The target is an NAD-binding protein from Faecalibaculum rodentium.

Target sequence: MKQQILIAGGRTKVKSLALSLAQKGCTITILNKNPDDCQYLAESTPCKVICADATKPYVLEDLSSSLFDSIITLCPRDADNLMICRLAKAVFPGVRTISLVSDLSKKRCSPAWEQTGSSVRLL

Starting nanobody, numbered sequentially along the chain: QVQLVESGGGLVQAGGSLRLACIASGRNVSRRNMAWFRQAPGKEREFVAAIRGSDGSTYYGESVKGRFTISRDNAKNTVYLQMNRLKPEDTAVYFCAAALGKNPDVTLEEIYFFWGQGTQVTVSS

Predicted starting complex, target first:
């Protein structure tokens, strides 16, 4: 079955990740709060783009009827990524949450992934 | 946003009864899955009872089944927990909780994003 993936945050940097996952057969929904970034991503990817703030509970609540296997967060602030992951687990129990840190100079990993210098963070 | 306010806690003799109320305000509160959880000192928070928003079905933890009844008055946006035949083991802080999404598995603690501050129930022997 194709993976259903929600990607929250990351401004326009999400484009390369979204395209790579789409090439692997994943169905990608992008959730991004900046209207200009949303327009750019909608025009330059095959992904569904929703322009909204993923840290607001009603945004993810309104997606309750959707099915996601994984949610990836790309916000620069860990607090926002943590909030989005908590909201996602409340709306989609059992969903896999993955937080990607865009600043590789920190060289840290997620709690569910060993610290190996990876930019991936599972929250 | 959703706000939950519990009331009705207190001290009661073993064998007695209490009725807890949870007044909900905010977005879609009349349609949400609602639950009661409790936490005794030194213990993990435990599921007590839930009422599903979509069909009104009720669910109970094994330790309270037959003694506690959850009910809902949508006109008042209030969820009640009727607690009968109370035991000292029922002593805990009781929390009202509301689900964020529409997942029908109402006994899962992780679906409950909105929580009240809790009300103390103390059952003396």
């Amino acid at each position: 079955m194709k993976q259903q993936i929600l990607i929250a945050g990351g401004r326009t940097k999400v484009k390369s990740l979204a395209l790579s996952l789409a090439q692997k057969g994943c169905t990608i929904t992008i959730l991004n709060k900046n209207p200009d970034d949303c327009q750019y991503l909608a025009e330059s990817t095959p992904c569904k783009v929703i322009c909204a703030d993923a840290t607001k509970p009603y945004v993810l609540e309104d997606l309750s009827s959707s099915l996601f296997d994984s949610i990836i967060t790309l916000c620069p602030r860990d607090a926002d990524n943590l909030m989005i992951c908590r909201l996602a687990k409340a709306v989609f129990p059992g969903v896999r949450t993955i937080s990607l840190v865009s600043d590789l100079s920190k060289k840290r990993c997620s709690p569910a992934w060993e610290q190996t210098g990876s930019s991936v963070r599972l929250l | 946003q959703v706000q939950l306010v519990e009331s009705g806690g207190g001290l009661v003799q073993a064998g007695g009864s209490l009725r807890l109320a949870c007044i909900a305000s905010g977005r879609n509160v009349s349609r949400r899955n609602m639950a009661w959880f409790r936490q005794a000192p030194g213990k993990e928070r435990e599921f007590v009872a839930a009422i599903r928003g979509s069909d009104g079905s009720t669910y109970y933890g094994e330790s309270v089944k037959g003694r506690f009844t959850i009910s809902r008055d949508n006109a008042k946006n209030t969820v009640y927990l009727q607690m009968n035949r109370l035991k000292p083991e029922d002593t805990a802080v009781y929390f009202c909780a509301a689900a964020l999404g529409k997942n029908p598995d109402v006994t899962l603690e992780e679906i409950y994003f909105f929580w009240g501050q809790g009300t103390q129930v103390t059952v003396s022997s």

Every structure here is predicted and every binding outcome is inferred from those predictions, with nothing measured.

## Leucine at 27

What happens when the binder takes R27L in CDR1? The change is predicted to be very harmful, and the starting design remains the incumbent. R27 forms salt bridges with E61 and D62 on a target helix, whereas the mutant cannot be placed reliably on the target. Leucine has no charge to offer this acidic pair, which probably explains the loss.

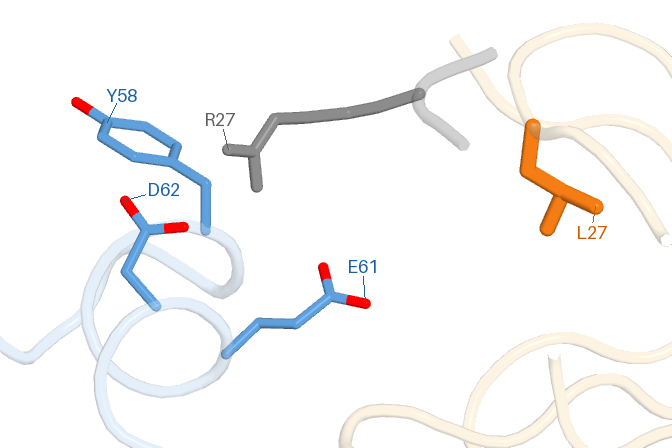
R27L beside target Y58, E61 and D62, with the old side chain gray, the new one orange and target residues blue. These views use one predicted model apiece and draw its polar contacts as dashes; the text counts only contacts that most of the models share.

## Phenylalanine at 112

Does removing one hydroxyl from CDR3, through Y112F, matter? It is predicted to improve binding, and this mutant becomes the incumbent. Y112 has no consistent contact, but F112 hydrogen-bonds through its backbone to target R86, and binder K102 now rests against target S64. Since the new bond uses the backbone, the benefit may come from how the loop settles.

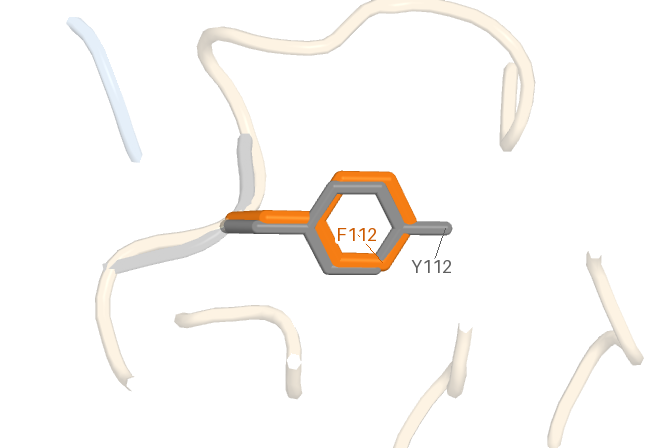
Y112F, with no target residue near enough to be drawn.

## Positions 100 and 110

How do two conservative CDR3 changes, L100I and E110Q, fare together? They are predicted to impair binding severely and are dropped. L100 nestles among target P57, E61, L87, A90 and V91, while E110 touches target P93 and hydrogen-bonds with R86 and G94. The mutant has no dependable pose. Either the altered branching or the lost charge could be responsible.

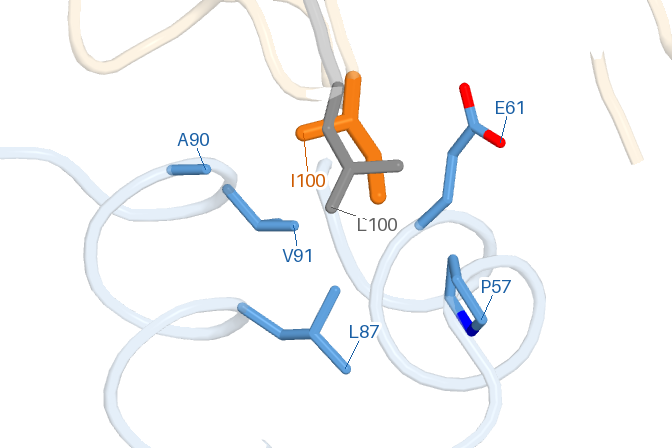
L100I among target P57, E61, L87, A90 and V91.

## Histidine at 103

What about N103H in CDR3? This is predicted to be harmful, so the incumbent stays. Histidine lies against target P93 just as asparagine does, but binder K102 loses its contact with target S64. The larger ring may disturb its neighbour in the loop.

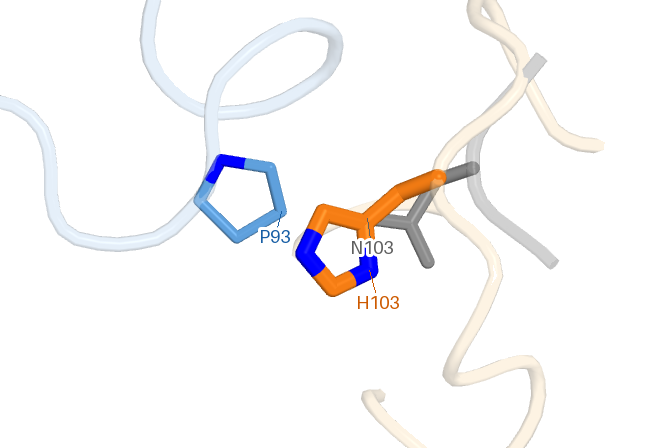
N103H next to target P93.

## Positions 103 and 108

And if N103H comes with L108N? The pair is predicted to be very helpful, giving a new incumbent that also keeps F112. H103 still meets target P93, while N108 only grazes that proline, against which L108 sat. Binder N28 gains a hydrogen bond to target E61, and binder E110 trades its bond to the target's G94 backbone for contact with K89.

Only L108N separates this mutant from the previous one, so it earns credit when H103 is present. Perhaps a polar residue at 108 lets the loop settle differently, though its effect without H103 is unknown.

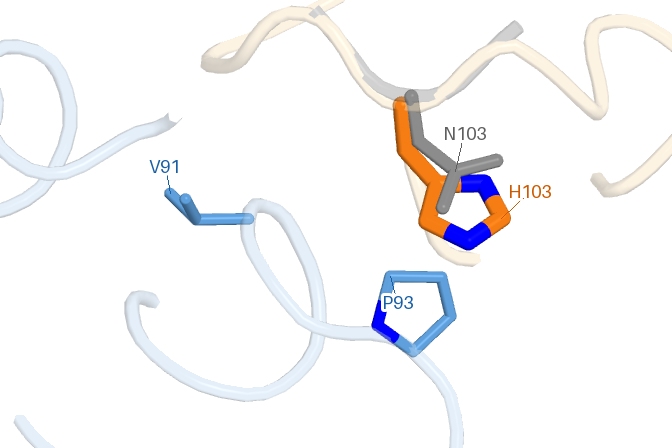
N103H near target V91 and P93.

## Positions 31 and 103

What follows from combining R31S in CDR1 with the reversal H103N? Predicted binding is impaired, and neither change is kept. Position 31 has no stable contact before or after, and either residue at 103 touches target P93. The contacts leave this result unexplained.

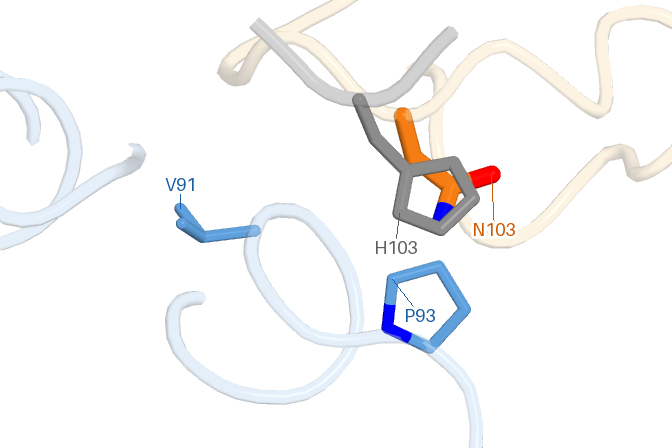
H103N near target V91 and P93.

## Isoleucine at 27

How does the binder respond to R27I? The prediction is of great harm, so arginine stays. In the incumbent, R27 lies against target Y58 and pairs with E61 and D62, whereas I27 makes no lasting contact. Hydrogen bonds also vanish from binder N28 to target E61, and from the binder's E110 and F112 backbones to target R86. The arginine seems to help hold both loops in place.

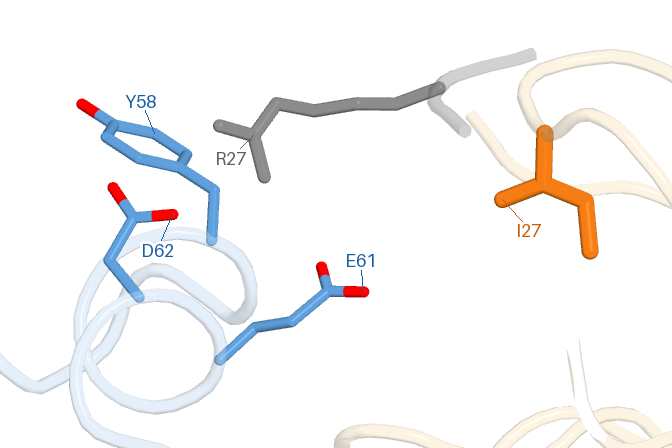
R27I beside target Y58, E61 and D62.

## Leucine at 113

What does F113L, one hydrophobic residue for another, do in CDR3? It is predicted to impair binding sharply and is discarded. Both side chains touch target R86 and L87, so no lost partner accounts for the drop. A broad aromatic ring plausibly covers this helical surface more fully than leucine can.

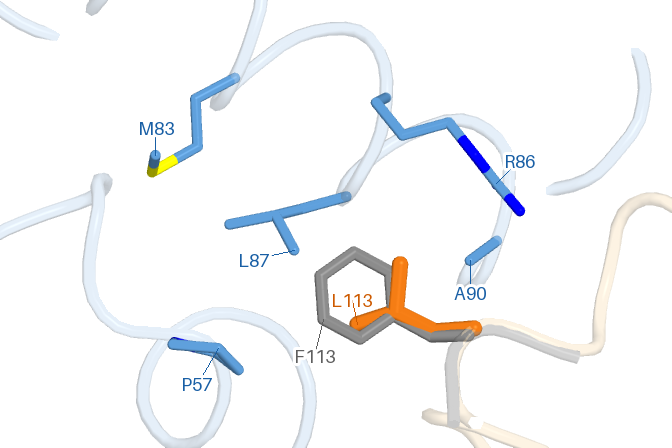
F113L with target P57, M83, R86, L87 and A90.

## Aspartates at 108 and 110

Where do N108D and E110D take the design? Together they are predicted to be very harmful, and the incumbent holds. Position 108 loses its faint touch on target P93. E110 has a backbone hydrogen bond to target R86 and leans on K89, but D110 merely brushes K89 and A90. Binder R27, N28 and K102 also lose target Y58, E61 and S64, respectively. Shorter reach at 110 or added charge at 108 could be the cause.

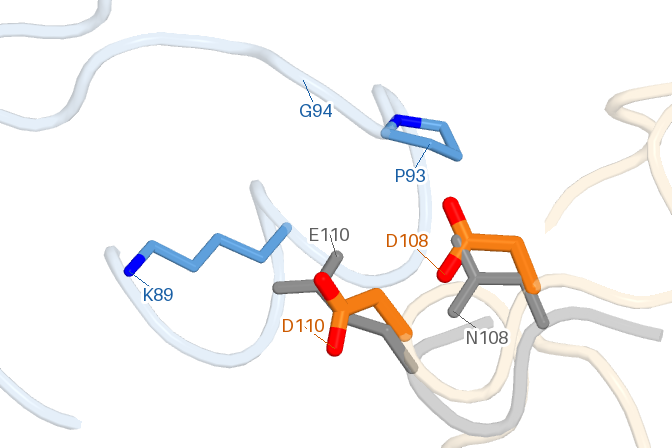
E110D and N108D with target K89, P93 and G94.

## Positions 103 and 112

What if H103N and F112Y restore two starting residues? A large loss of binding is predicted, so H103 and F112 remain. N103 still touches target P93 and Y112 keeps the backbone bond to target R86, but binder N28 loses its bond to target E61. The R86 bond therefore does not require phenylalanine, and L108N alone falls well short of the incumbent.

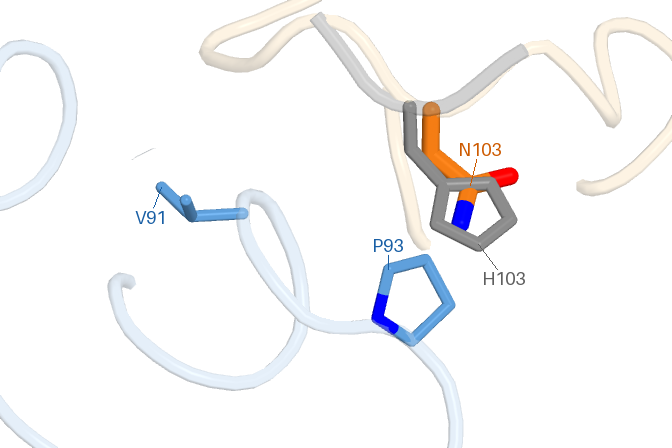
H103N alongside target V91 and P93.

## Positions 32 and 113

How does R32T in CDR1 combine with F113E? The two are predicted to be highly harmful and are set aside. In the incumbent, R32 forms a salt bridge with target E61 and F113 covers target R86 and L87; the mutant yields no trustworthy complex. Removing a charge pair and putting a carboxylate beside a leucine could each be costly.

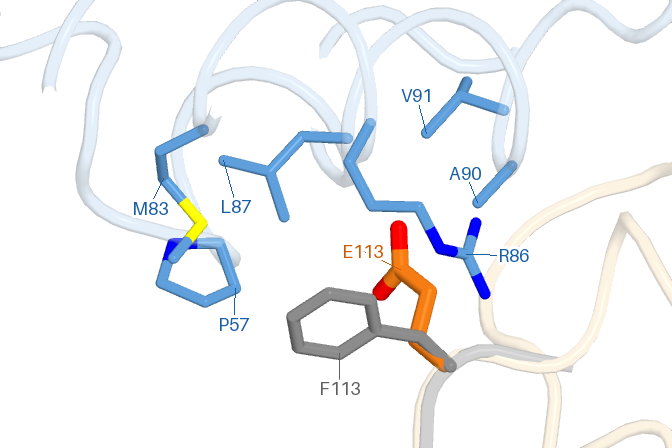
F113E laid onto the incumbent's pose, with target P57, M83, R86, L87, A90 and V91.

## Positions 100 and 101

What comes of the neighbouring changes L100I and G101L? They are predicted to impair binding greatly, leaving the incumbent in place. I100 retains target E61, A90 and V91 but loses P57 and L87. Where G101 skims target S64, A90 and V91, L101 presses against E61 and forms a backbone hydrogen bond to it.

Binder H103 and F113 gain target A90, and binder F114 gains target P57. However, the binder's R27 and N28 lose their bonds to E61, and its K102 leaves target S64. The new contacts apparently cannot repay those displaced.

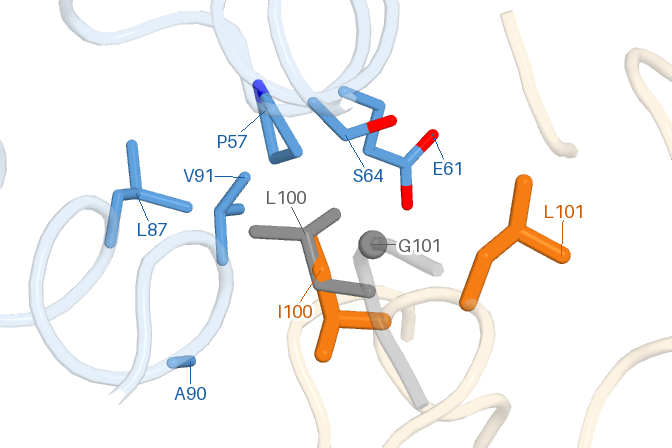
L100I and G101L among target P57, E61, S64, L87, A90 and V91.

## Isoleucine at 108

What is the effect of N108I alone? It is predicted to be very harmful, and asparagine is retained. N108 hardly reaches target P93, yet the mutant has no convincing placement. So slight a contact explains little. Since leucine also fares much worse here alongside H103, the loop itself may prefer a small polar residue.

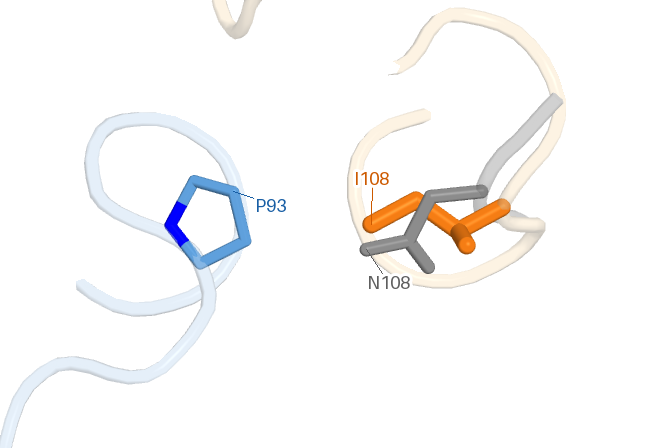
N108I laid onto the incumbent's pose, near target P93.

## Methionines at 101 and 108

How do two flexible side chains, from G101M and N108M, fare? Binding is predicted to suffer heavily, and both are dropped. M101 replaces glycine's light contacts with packing and a backbone hydrogen bond to target E61, while M108 loses the glancing contact with target P93. The binder adopts a different pose, possibly because the earlier one has little room at 101.

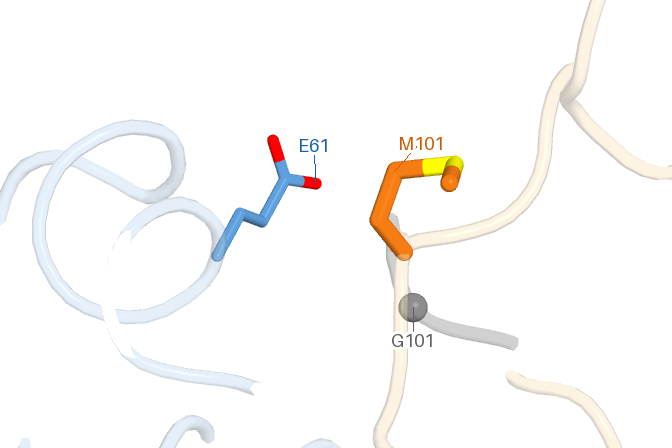
G101M by target E61, with the old binder laid onto the new pose.

## Positions 32 and 111

What do R32M and I111T do together? They are predicted to be strongly harmful, so the incumbent stands. R32 pairs with target E61 and I111 rests on target P93, but the mutant's position is too uncertain to assign contacts. Methionine lacks the charge and threonine offers less hydrophobic surface, so either may contribute.

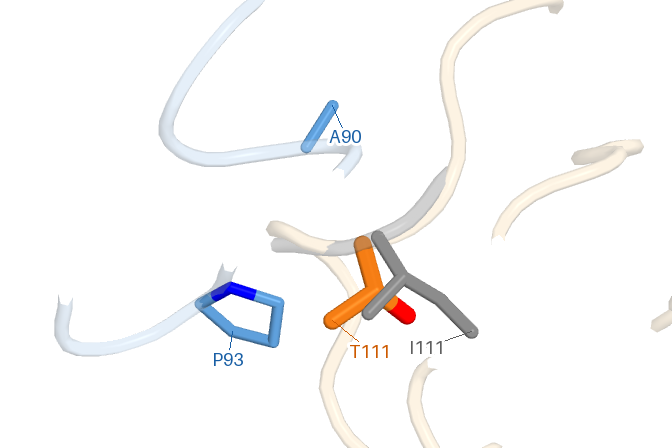
I111T laid onto the incumbent's pose, with target A90 and P93.

## Positions 101 and 113

What about G101P with F113I? Severely impaired binding is predicted, and neither is carried forward. No reliable pose replaces the one in which G101 skims the target and F113 meets its R86 and L87. Proline restricts a backbone that glycine leaves free, and isoleucine lacks the aromatic ring, but their effects cannot be separated here.

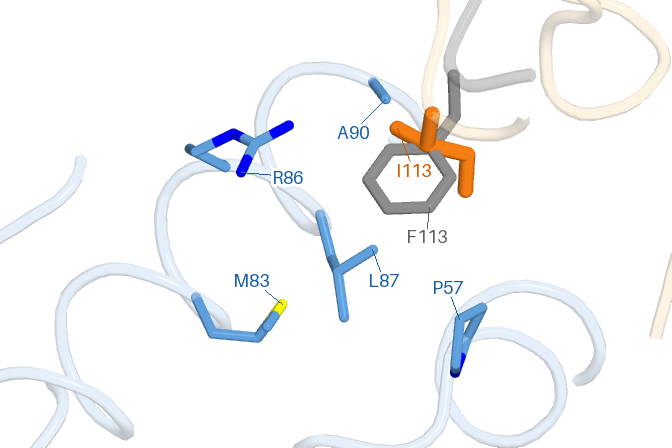
F113I with target P57, M83, R86, L87 and A90.

## Positions 27 and 100

What if R27I removes one arginine while L100R adds another? The exchange is predicted to be very harmful and is rejected. R27's salt bridges to target E61 and D62 become impossible, and a charge replaces the leucine facing target P57, L87, A90 and V91. No credible complex emerges, suggesting that preserving net charge is not enough.

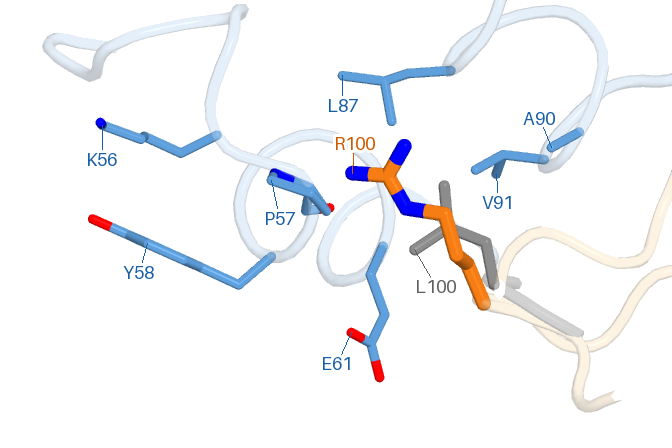
L100R laid onto the incumbent's pose, with target K56, P57, Y58, E61, L87, A90 and V91.

## Positions 32 and 101

How does R32T fare alongside G101P? This pair is predicted to impair binding badly, and the incumbent is unchanged. Threonine cannot reproduce R32's salt bridge to target E61, and proline may strain the loop where G101 passes target S64, A90 and V91. With no secure pose for the mutant, both explanations remain tentative.

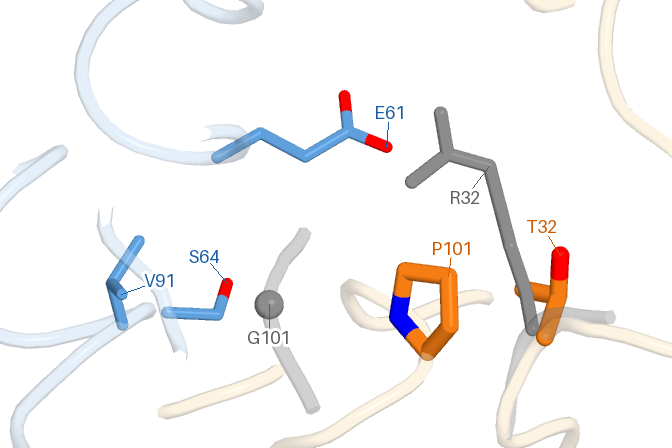
G101P and R32T laid onto the incumbent's pose, with target E61, S64 and V91.

## What the target wants

The best design carries N103H, L108N and Y112F. It is predicted to bind far better than the start, with a confidently modelled interface.

Its sequence: QVQLVESGGGLVQAGGSLRLACIASGRNVSRRNMAWFRQAPGKEREFVAAIRGSDGSTYYGESVKGRFTISRDNAKNTVYLQMNRLKPEDTAVYFCAAALGKHPDVTNEEIFFFWGQGTQVTVSS

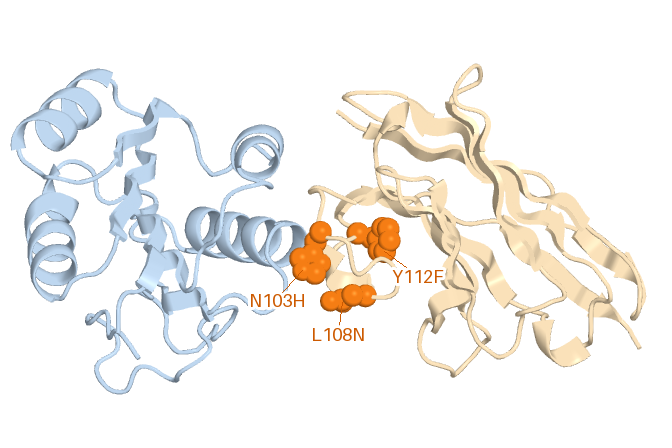
The final complex, with the target pale blue, the binder pale orange and the side chains from N103H, L108N and Y112F as orange spheres.

The predictions favor positive charge in CDR1, with R27 facing target E61 and D62, and R32 and a hydrogen bond from N28 also engaging E61. In CDR3 they favor hydrophobic shapes: L100 in the patch around target P57, L87, A90 and V91, aromatic F113 on target R86 and L87, and I111 on target P93. Single changes support R27 and F113, while the evidence for R32, L100 and I111 comes from paired changes.

Around this core, the predictions favor glycine at 101, glutamate at 110 reaching target K89, phenylalanine at 112, and histidine at 103 together with small, neutral asparagine at 108. They argue against stripping charge from 27 or 32, shrinking the side chain at 113, putting charges on the hydrophobic patch, crowding or stiffening 101, and making 108 hydrophobic.